# Designing a helical minibinder against a Bacillus acetyltransferase

The target was a Bacillus acetyltransferase of the GNAT family, possibly a single domain of the full protein, and the starting design was a 69-residue minibinder. Every structure and binding outcome here was computed, not measured in an experiment.

Target sequence: MYFCECLNDSNLPSTPIHETIKLASLDDIERIMKLRSDIAEFPAANESEKMLRQAIETNTGRTYYIEKDGAIIASSSTSAENSLSAMVVGVCTHPNHRGNGYASLILQKMIQDFTNEGRTLCLFYNNPAAGRIYKRLGFKDIGMWTMYR

Starting design: MSKEEFIEKNLIDAYGVLENLADAGYSREEILSRLISALMFMLLEAGIEHTYEEVKKIIEDLYDEYKKQ

Modelled complex:
């Protein structure tokens, strides 16, 4: 995996984000898990839900989302939030809503918020196409890191 | 596998990232924050339950031991 970080918002477009991007509460977890269940790359739903709930309850991770007609159709979360950084996790868009740039818009909002708080965002990626999106937003590679199961 | 064993196993490749951060002038706290974030991501991907404070403690102890060598 490539490990990368985003230190500031200097690469973000100057235009306002045209979608309403919401911050999840505990009441939103079921709808977030519904979105994630339609995406094959996610870990087992039970463990993912426990960690999502723990992050919100302990203020160690936030989840940003876009909804349409009462359904959450795109989301991205942080984990390991501390005074210096946070890890971006769970970036996804429902298959029926892909191609509209929703993940990029959510990430732009996250970069704005974390930059304003003086925090760096980090993430892992494998796919070069995903890497090009992240680099366009201002993420830079800091190294490669292999995960051993 | 315990979360401690998982973290130790996955720190083997961290030395390249650590050297890049150290060469760029990152402080101990900045390096540790990235290690904690990365290992928490890996624990989530593996489905291993953890808390931020558990991971922080494990990584701080391992990093401090590494620095003695």
């Amino acid at each position: 995996m490539y490990f990368c970080e985003c230190l500031n918002d200097s690469n973000l477009p100057s235009t306002p984000i045209h979608e309403t991007i919401k911050l999840a509460s505990l009441d939103d977890i079921e709808r977030i898990m519904k979105l994630r269940s339609d995406i094959a790359e996610f870990p087992a739903a039970n463990e993912s839900e426990k960690m999502l709930r723990q992050a919100i309850e302990t203020n160690t991770g936030r989840t940003y989302y876009i909804e349409k007609d009462g359904a959450i159709i795109a989301s991205s979360s942080t984990s390991a939030e501390n005074s210096l950084s946070a890890m971006v996790v769970g970036v996804c868009t429902h298959p029926n809503h892909r191609g509209n740039g929703y993940a990029s818009l959510i990430l732009q909002k996250m970069i704005q918020d974390f930059t304003n708080e003086g925090r760096t965002l980090c993430l892992f990626y494998n796919n070069p196409a995903a890497g090009r999106i992240y680099k366009r937003l201002g993420f830079k590679d800091i190294g490669m890191w292999t995960m051993y199961r | 596998m315990s979360k401690e064993e998982f973290i130790e196993k996955n720190l083997i490749d961290a030395y390249g990232v650590l050297e890049n951060l150290a060469d760029a002038g990152y402080s101990r706290e900045e390096i540790l924050s990235r290690l904690i974030s990365a290992l928490m991501f890996m624990l989530l991907e593996a489905g291993i339950e953890h808390t931020y404070e558990e991971v922080k403690k494990i990584i701080e102890d391992l990093y401090d031991e590494y620095k003695k060598q």

The binder lay mainly against the target's strands. Its first helix ran along the target stretch from Ile142 to Tyr148, while its second covered target Phe3, Met87, Val89 and Phe124, with the two helices meeting over target Trp145. Each round altered the best design so far, called the parent.

## Round 1: asparagine 10 to phenylalanine

Binder Asn10, in the first helix, hydrogen-bonded through its backbone to target Trp145. It also lay against target Tyr148 and bonded to that residue's backbone. The binder with phenylalanine was predicted to underperform the parent, which was kept.

The ring packed on Trp145 and the backbone bond survived, but the Tyr148 contacts vanished, and binder Val17 and Asn20 lost contacts farther along. New packing apparently could not repay the loss of a polar anchor.

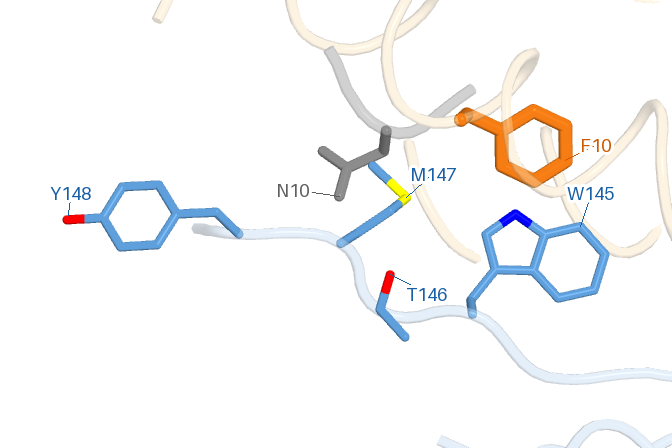
Asparagine 10 to phenylalanine beside target Trp145 and Tyr148, with the old side chain gray, the new one orange and target residues blue. Dashes in these pictures mark polar contacts in a single prediction; a bond that most other predictions lack is treated as absent in the text.

## Round 2: serine 33 to lysine

Binder Ser33, in the second helix, rested against target Leu84. Lysine greatly weakened predicted affinity and was discarded.

No reliable pose emerged, so there were no new contacts to read. A long, charged side chain may simply not fit beside this target loop.

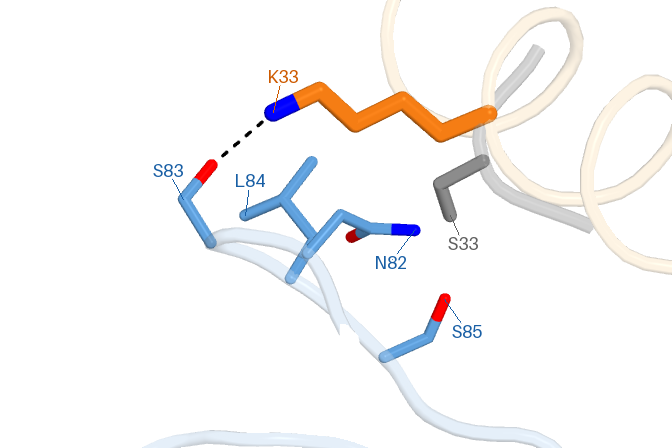
Serine 33 to lysine near target Asn82, Leu84 and Ser85.

## Round 3: alanine 14 to valine

Binder Ala14, in the first helix, packed against target Trp145. Valine destabilized the modelled complex, and the parent stood.

Valine still touched Trp145, but binder Asn10 rearranged its hydrogen bonds and Val17 left target Gly143. The branched side chain probably nudged the helix out of its close fit.

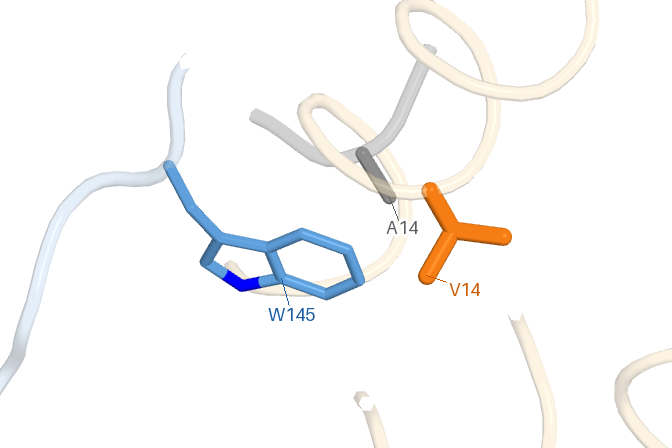
Alanine 14 to valine beside target Trp145.

## Round 4: alanine 38 to phenylalanine

Binder Ala38, in the second helix, sat among the rings of target Phe3, Phe124 and Trp145. The phenylalanine variant showed far poorer predicted binding and was dropped.

It reached Phe124 and Trp145 but not Phe3, and binder Met42 lost Phe124. An aromatic patch can look inviting for another ring, yet alanine seemingly filled the available space already.

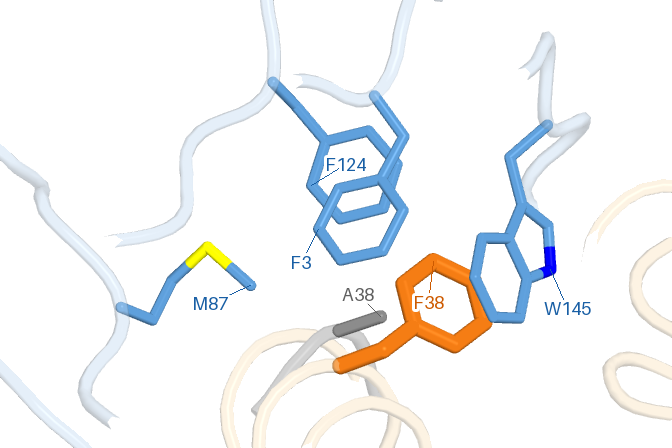
Alanine 38 to phenylalanine among target Phe3, Met87, Phe124 and Trp145.

## Round 5: leucine 35 to phenylalanine

Binder Leu35, in the second helix, also leaned on target Trp145. The binder with phenylalanine was expected to roughly match the parent and did not replace it.

The ring preserved that packing. Binder Val17 gained target Ile142, while Asp13 lost its bond to the backbone of target Thr146. This position appeared to have room for either hydrophobic side chain.

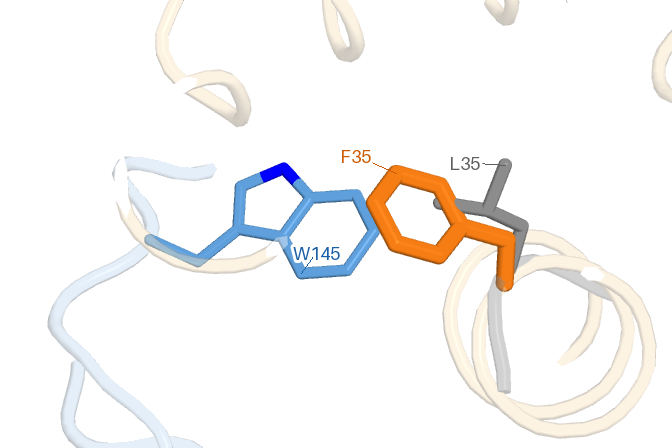
Leucine 35 to phenylalanine beside target Trp145.

## Round 6: phenylalanine 6 to aspartate, alanine 14 to serine, tyrosine 52 to phenylalanine

In the first helix, binder Phe6 touched target Met147 and Ala14 touched target Trp145. Binder Tyr52, in the third helix, met target Asn82. Together the substitutions sharply weakened predicted affinity, and none was kept.

The variant could not be placed with confidence. Putting a charge against methionine may have been costly, but no single substitution could be blamed.

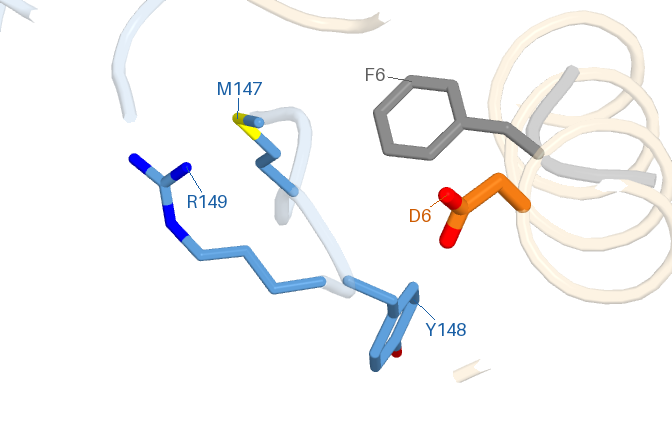
Phenylalanine 6 to aspartate near target Met147, Tyr148 and Arg149, with the variant laid onto the parent's pose.

## Round 7: aspartate 13 to serine

Binder Asp13, in the first helix, packed on target Trp145 and Tyr148 and hydrogen-bonded to Tyr148 and to both the side chain and backbone of target Thr146. Serine stabilized the modelled complex, and this variant became the parent.

Ser13 retained only the bond to the Thr146 backbone and the packing on Tyr148. Binder Val17 gained target Ile142, and Phe41 replaced Glu45 against target Met147. Burying a carboxylate is costly, so a small neutral hydroxyl may have secured the useful bond more cheaply.

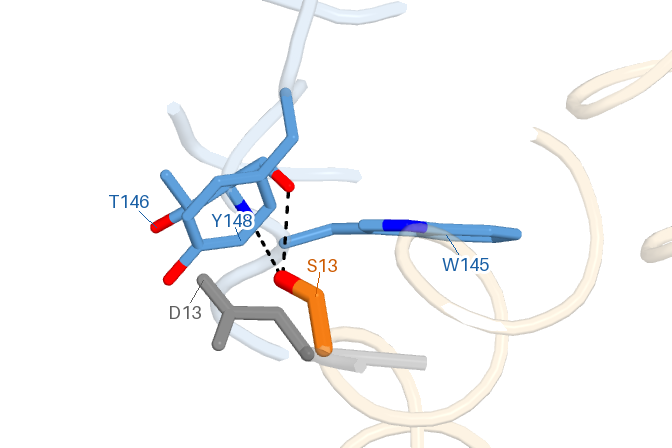
Aspartate 13 to serine beside target Trp145, Thr146 and Tyr148.

## Round 8: leucine 21 to glycine

Binder Leu21, late in the first helix, covered target Ile142. The glycine variant showed much poorer computed binding and was set aside.

Glycine hardly reached Ile142, and binder Asn10 and Ser13 lost backbone-mediated bonds to the target, despite new contacts elsewhere. Glycine both removes hydrophobic surface and loosens helices, and either effect could have contributed.

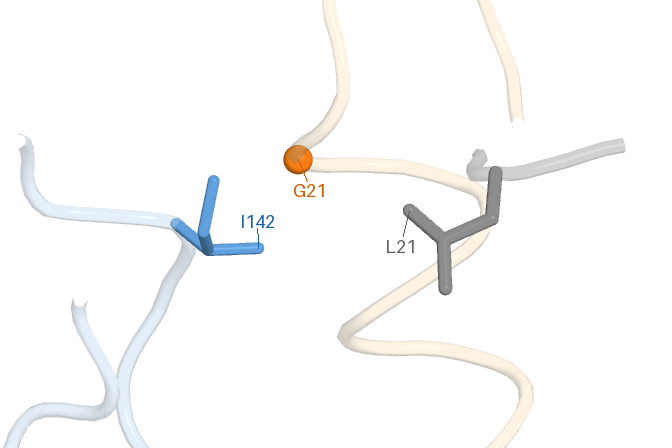
Leucine 21 to glycine beside target Ile142, with the parent laid onto the new pose.

## Round 9: phenylalanine 6 to glutamine, asparagine 10 to phenylalanine, arginine 34 to leucine

In this parent, binder Phe6 lay against target Arg149, and Asn10 held target Trp145 and Tyr148. Binder Arg34, in the second helix, formed a salt bridge with target Glu5 and both bonded to and packed on target Thr120. The binder with all three substitutions was predicted to fall far below the parent and was rejected.

No dependable pose was found. Phe10 had already been unfavorable alone, and leucine cannot form a salt bridge, but their shares of the loss could not be separated from that of Gln6.

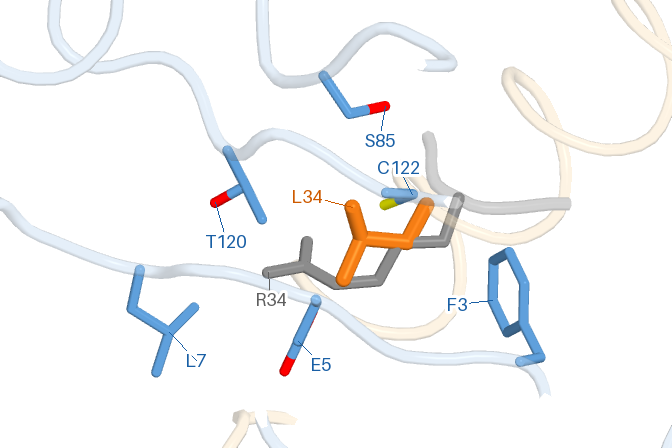
Arginine 34 to leucine near target Phe3, Glu5 and Thr120, with the variant laid onto the parent's pose.

## Round 10: tyrosine 26 to proline

Binder Tyr26, in the loop between the first two helices, packed on and hydrogen-bonded to target Glu5. Proline left predicted affinity about as it was, so tyrosine stayed.

Proline made no lasting target contact. Binder Arg34 lost its bond to target Thr120 but gained packing on target Cys122. The tyrosine's bond seemed dispensable, perhaps because Arg34 still paired with Glu5.

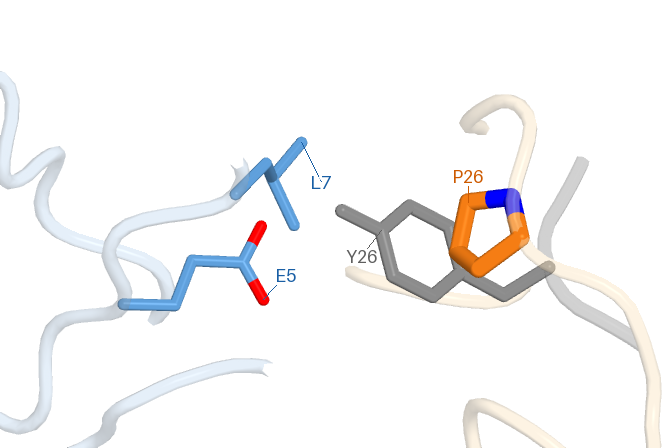
Tyrosine 26 to proline near target Glu5 and Leu7.

## Round 11: leucine 44 to glutamine

Binder Leu44, in the second helix, only grazed target Met51 and Ser79. Glutamine stabilized the computed complex and was carried forward.

Gln44 packed on Met51 and hydrogen-bonded to Ser79. Its methylenes and amide tip probably suited this partly polar site better than a branched hydrocarbon. The first helix also adjusted: binder Asn10 left target Tyr148 and changed its bond to target Trp145, while Phe6 met Tyr148 and Ser13 met Trp145.

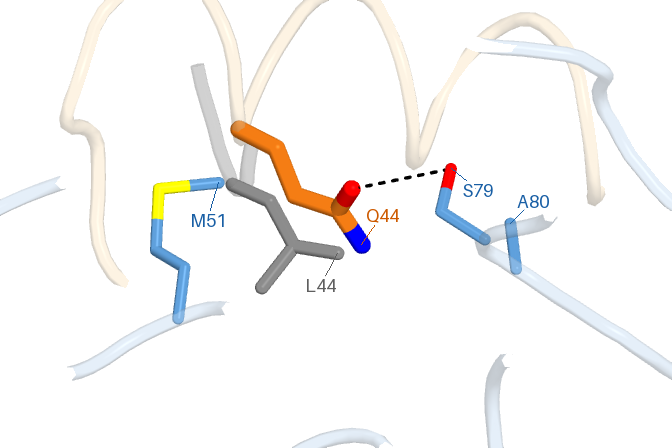
Leucine 44 to glutamine beside target Met51, Ser79 and Ala80.

## Round 12: alanine 38 to threonine

Binder Ala38 still nestled against target Phe3, Phe124 and Trp145. The threonine variant showed far poorer predicted binding, so alanine remained.

Threonine touched the same rings, while the first helix slipped back toward its earlier contacts. The contacts alone did not explain so large a loss. Taken with round 4, it suggested that even modest extra bulk crowds this site, and burying a hydroxyl may have added a penalty.

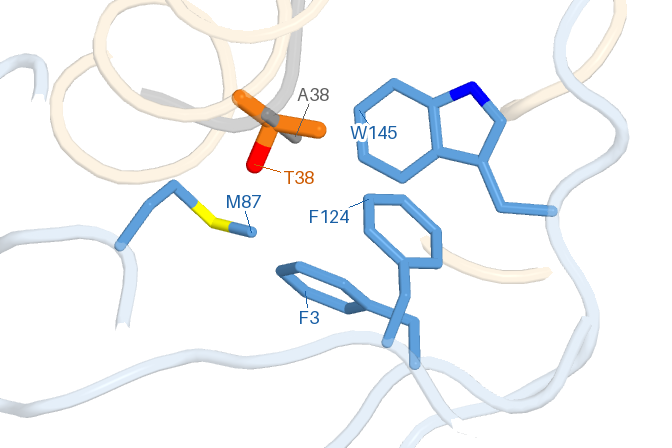
Alanine 38 to threonine among target Phe3, Met87, Phe124 and Trp145.

## Round 13: asparagine 10 to leucine

Binder Asn10 now made its hydrogen bond to target Trp145. The binder with leucine was predicted to underperform the parent by a wide margin and was not retained.

Leucine merely brushed target Trp145, Thr146 and Tyr148. Farther away, binder Glu-free packing was also disturbed, as Met40 left target Ala80, and Gln44 lost its bond to target Ser79. As in round 1, a hydrophobic side chain seemed a poor substitute for the amide.

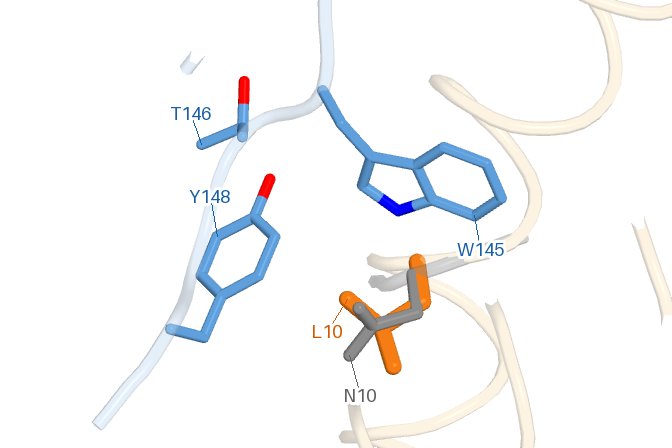
Asparagine 10 to leucine beside target Trp145, Thr146 and Tyr148.

## Round 14: arginine 34 to asparagine

Binder Arg34 paired with the charge of target Glu5 and bonded to and lay against target Thr120. Asparagine greatly weakened predicted affinity, and arginine was kept.

Asn34 hydrogen-bonded to Glu5 and packed on target Phe3, but the salt bridge and Thr120 contacts disappeared, as did the bond from binder Gln44 to target Ser79. Arginine's charge and reach probably both mattered, consistent with round 9.

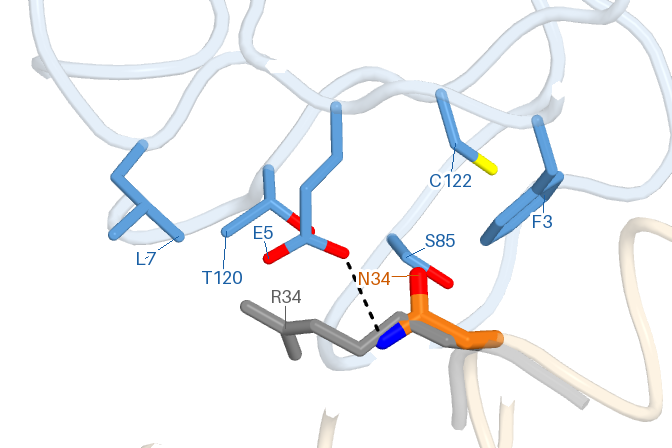
Arginine 34 to asparagine near target Phe3, Glu5 and Thr120.

## Round 15: serine 33 to alanine, methionine 40 to glutamate, leucine 43 to phenylalanine

All three positions lay in the second helix. Binder Ser33 packed on target Leu84 and made backbone hydrogen bonds to target Asn82 and Ser85. Binder Met40 touched target Ala80, and Leu43 had no consistent target contact. The combination stabilized the modelled complex and became the parent.

Ala33 kept Leu84 and the Asn82 bond, Glu40 still touched Ala80, and Phe43 made no steady contact. Binder Met1 gained packing on target Tyr148, and Arg34 on target Glu5. Alanine is small and favors helices, which may have helped, but these modest changes did not reveal which substitution was responsible.

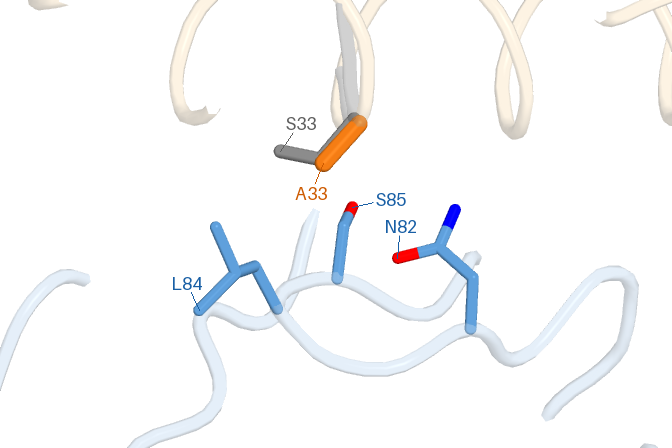
Serine 33 to alanine beside target Asn82, Leu84 and Ser85.

## Round 16: phenylalanine 6 to methionine

Binder Phe6 rested on target Tyr148. The methionine variant showed essentially unchanged predicted binding, and the parent stayed.

Methionine packed on the same residue, suggesting that this contact did not require an aromatic ring.

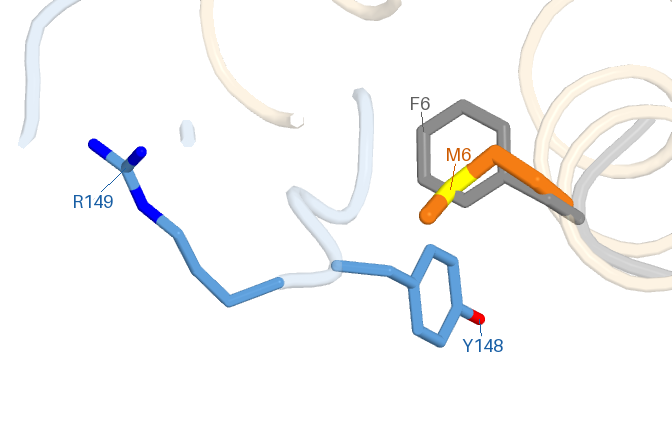
Phenylalanine 6 to methionine beside target Tyr148 and Arg149.

## The final design and what the target wants

The best design came from round 15, with a confidently modelled interface and far better predicted binding than the start. It carried aspartate 13 to serine, serine 33 to alanine, methionine 40 to glutamate, leucine 43 to phenylalanine and leucine 44 to glutamine.

Final design: MSKEEFIEKNLISAYGVLENLADAGYSREEILARLISALEFMFQEAGIEHTYEEVKKIIEDLYDEYKKQ

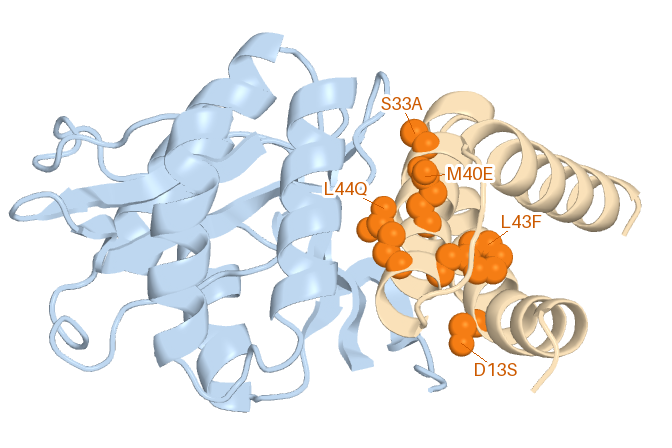
The final complex, with the target pale blue, the binder pale orange and side chains that differ from the start as orange spheres.

The predictions favored a close fit over target Phe3, Phe124 and Trp145, with alanine at binder positions 14 and 38 and leucine at 21 covering target Ile142. Binder Val17, Phe41 and Met42 completed the hydrophobic surface, though they were never varied. Around it, the predictions favored specific polar partners: binder Asn10 and Ser13 along the target stretch from Trp145 to Tyr148, Arg34 against target Glu5, and Gln44 at target Ser79. Position 33 appeared to need a small residue, whereas methionine at 6, proline at 26 and phenylalanine at 35 were tolerated.

The modelling argued against added bulk at binder positions 14 and 38, lysine at 33, hydrophobic residues at 10, aspartate at 13, glycine at 21, and giving up the long, positively charged side chain at 34.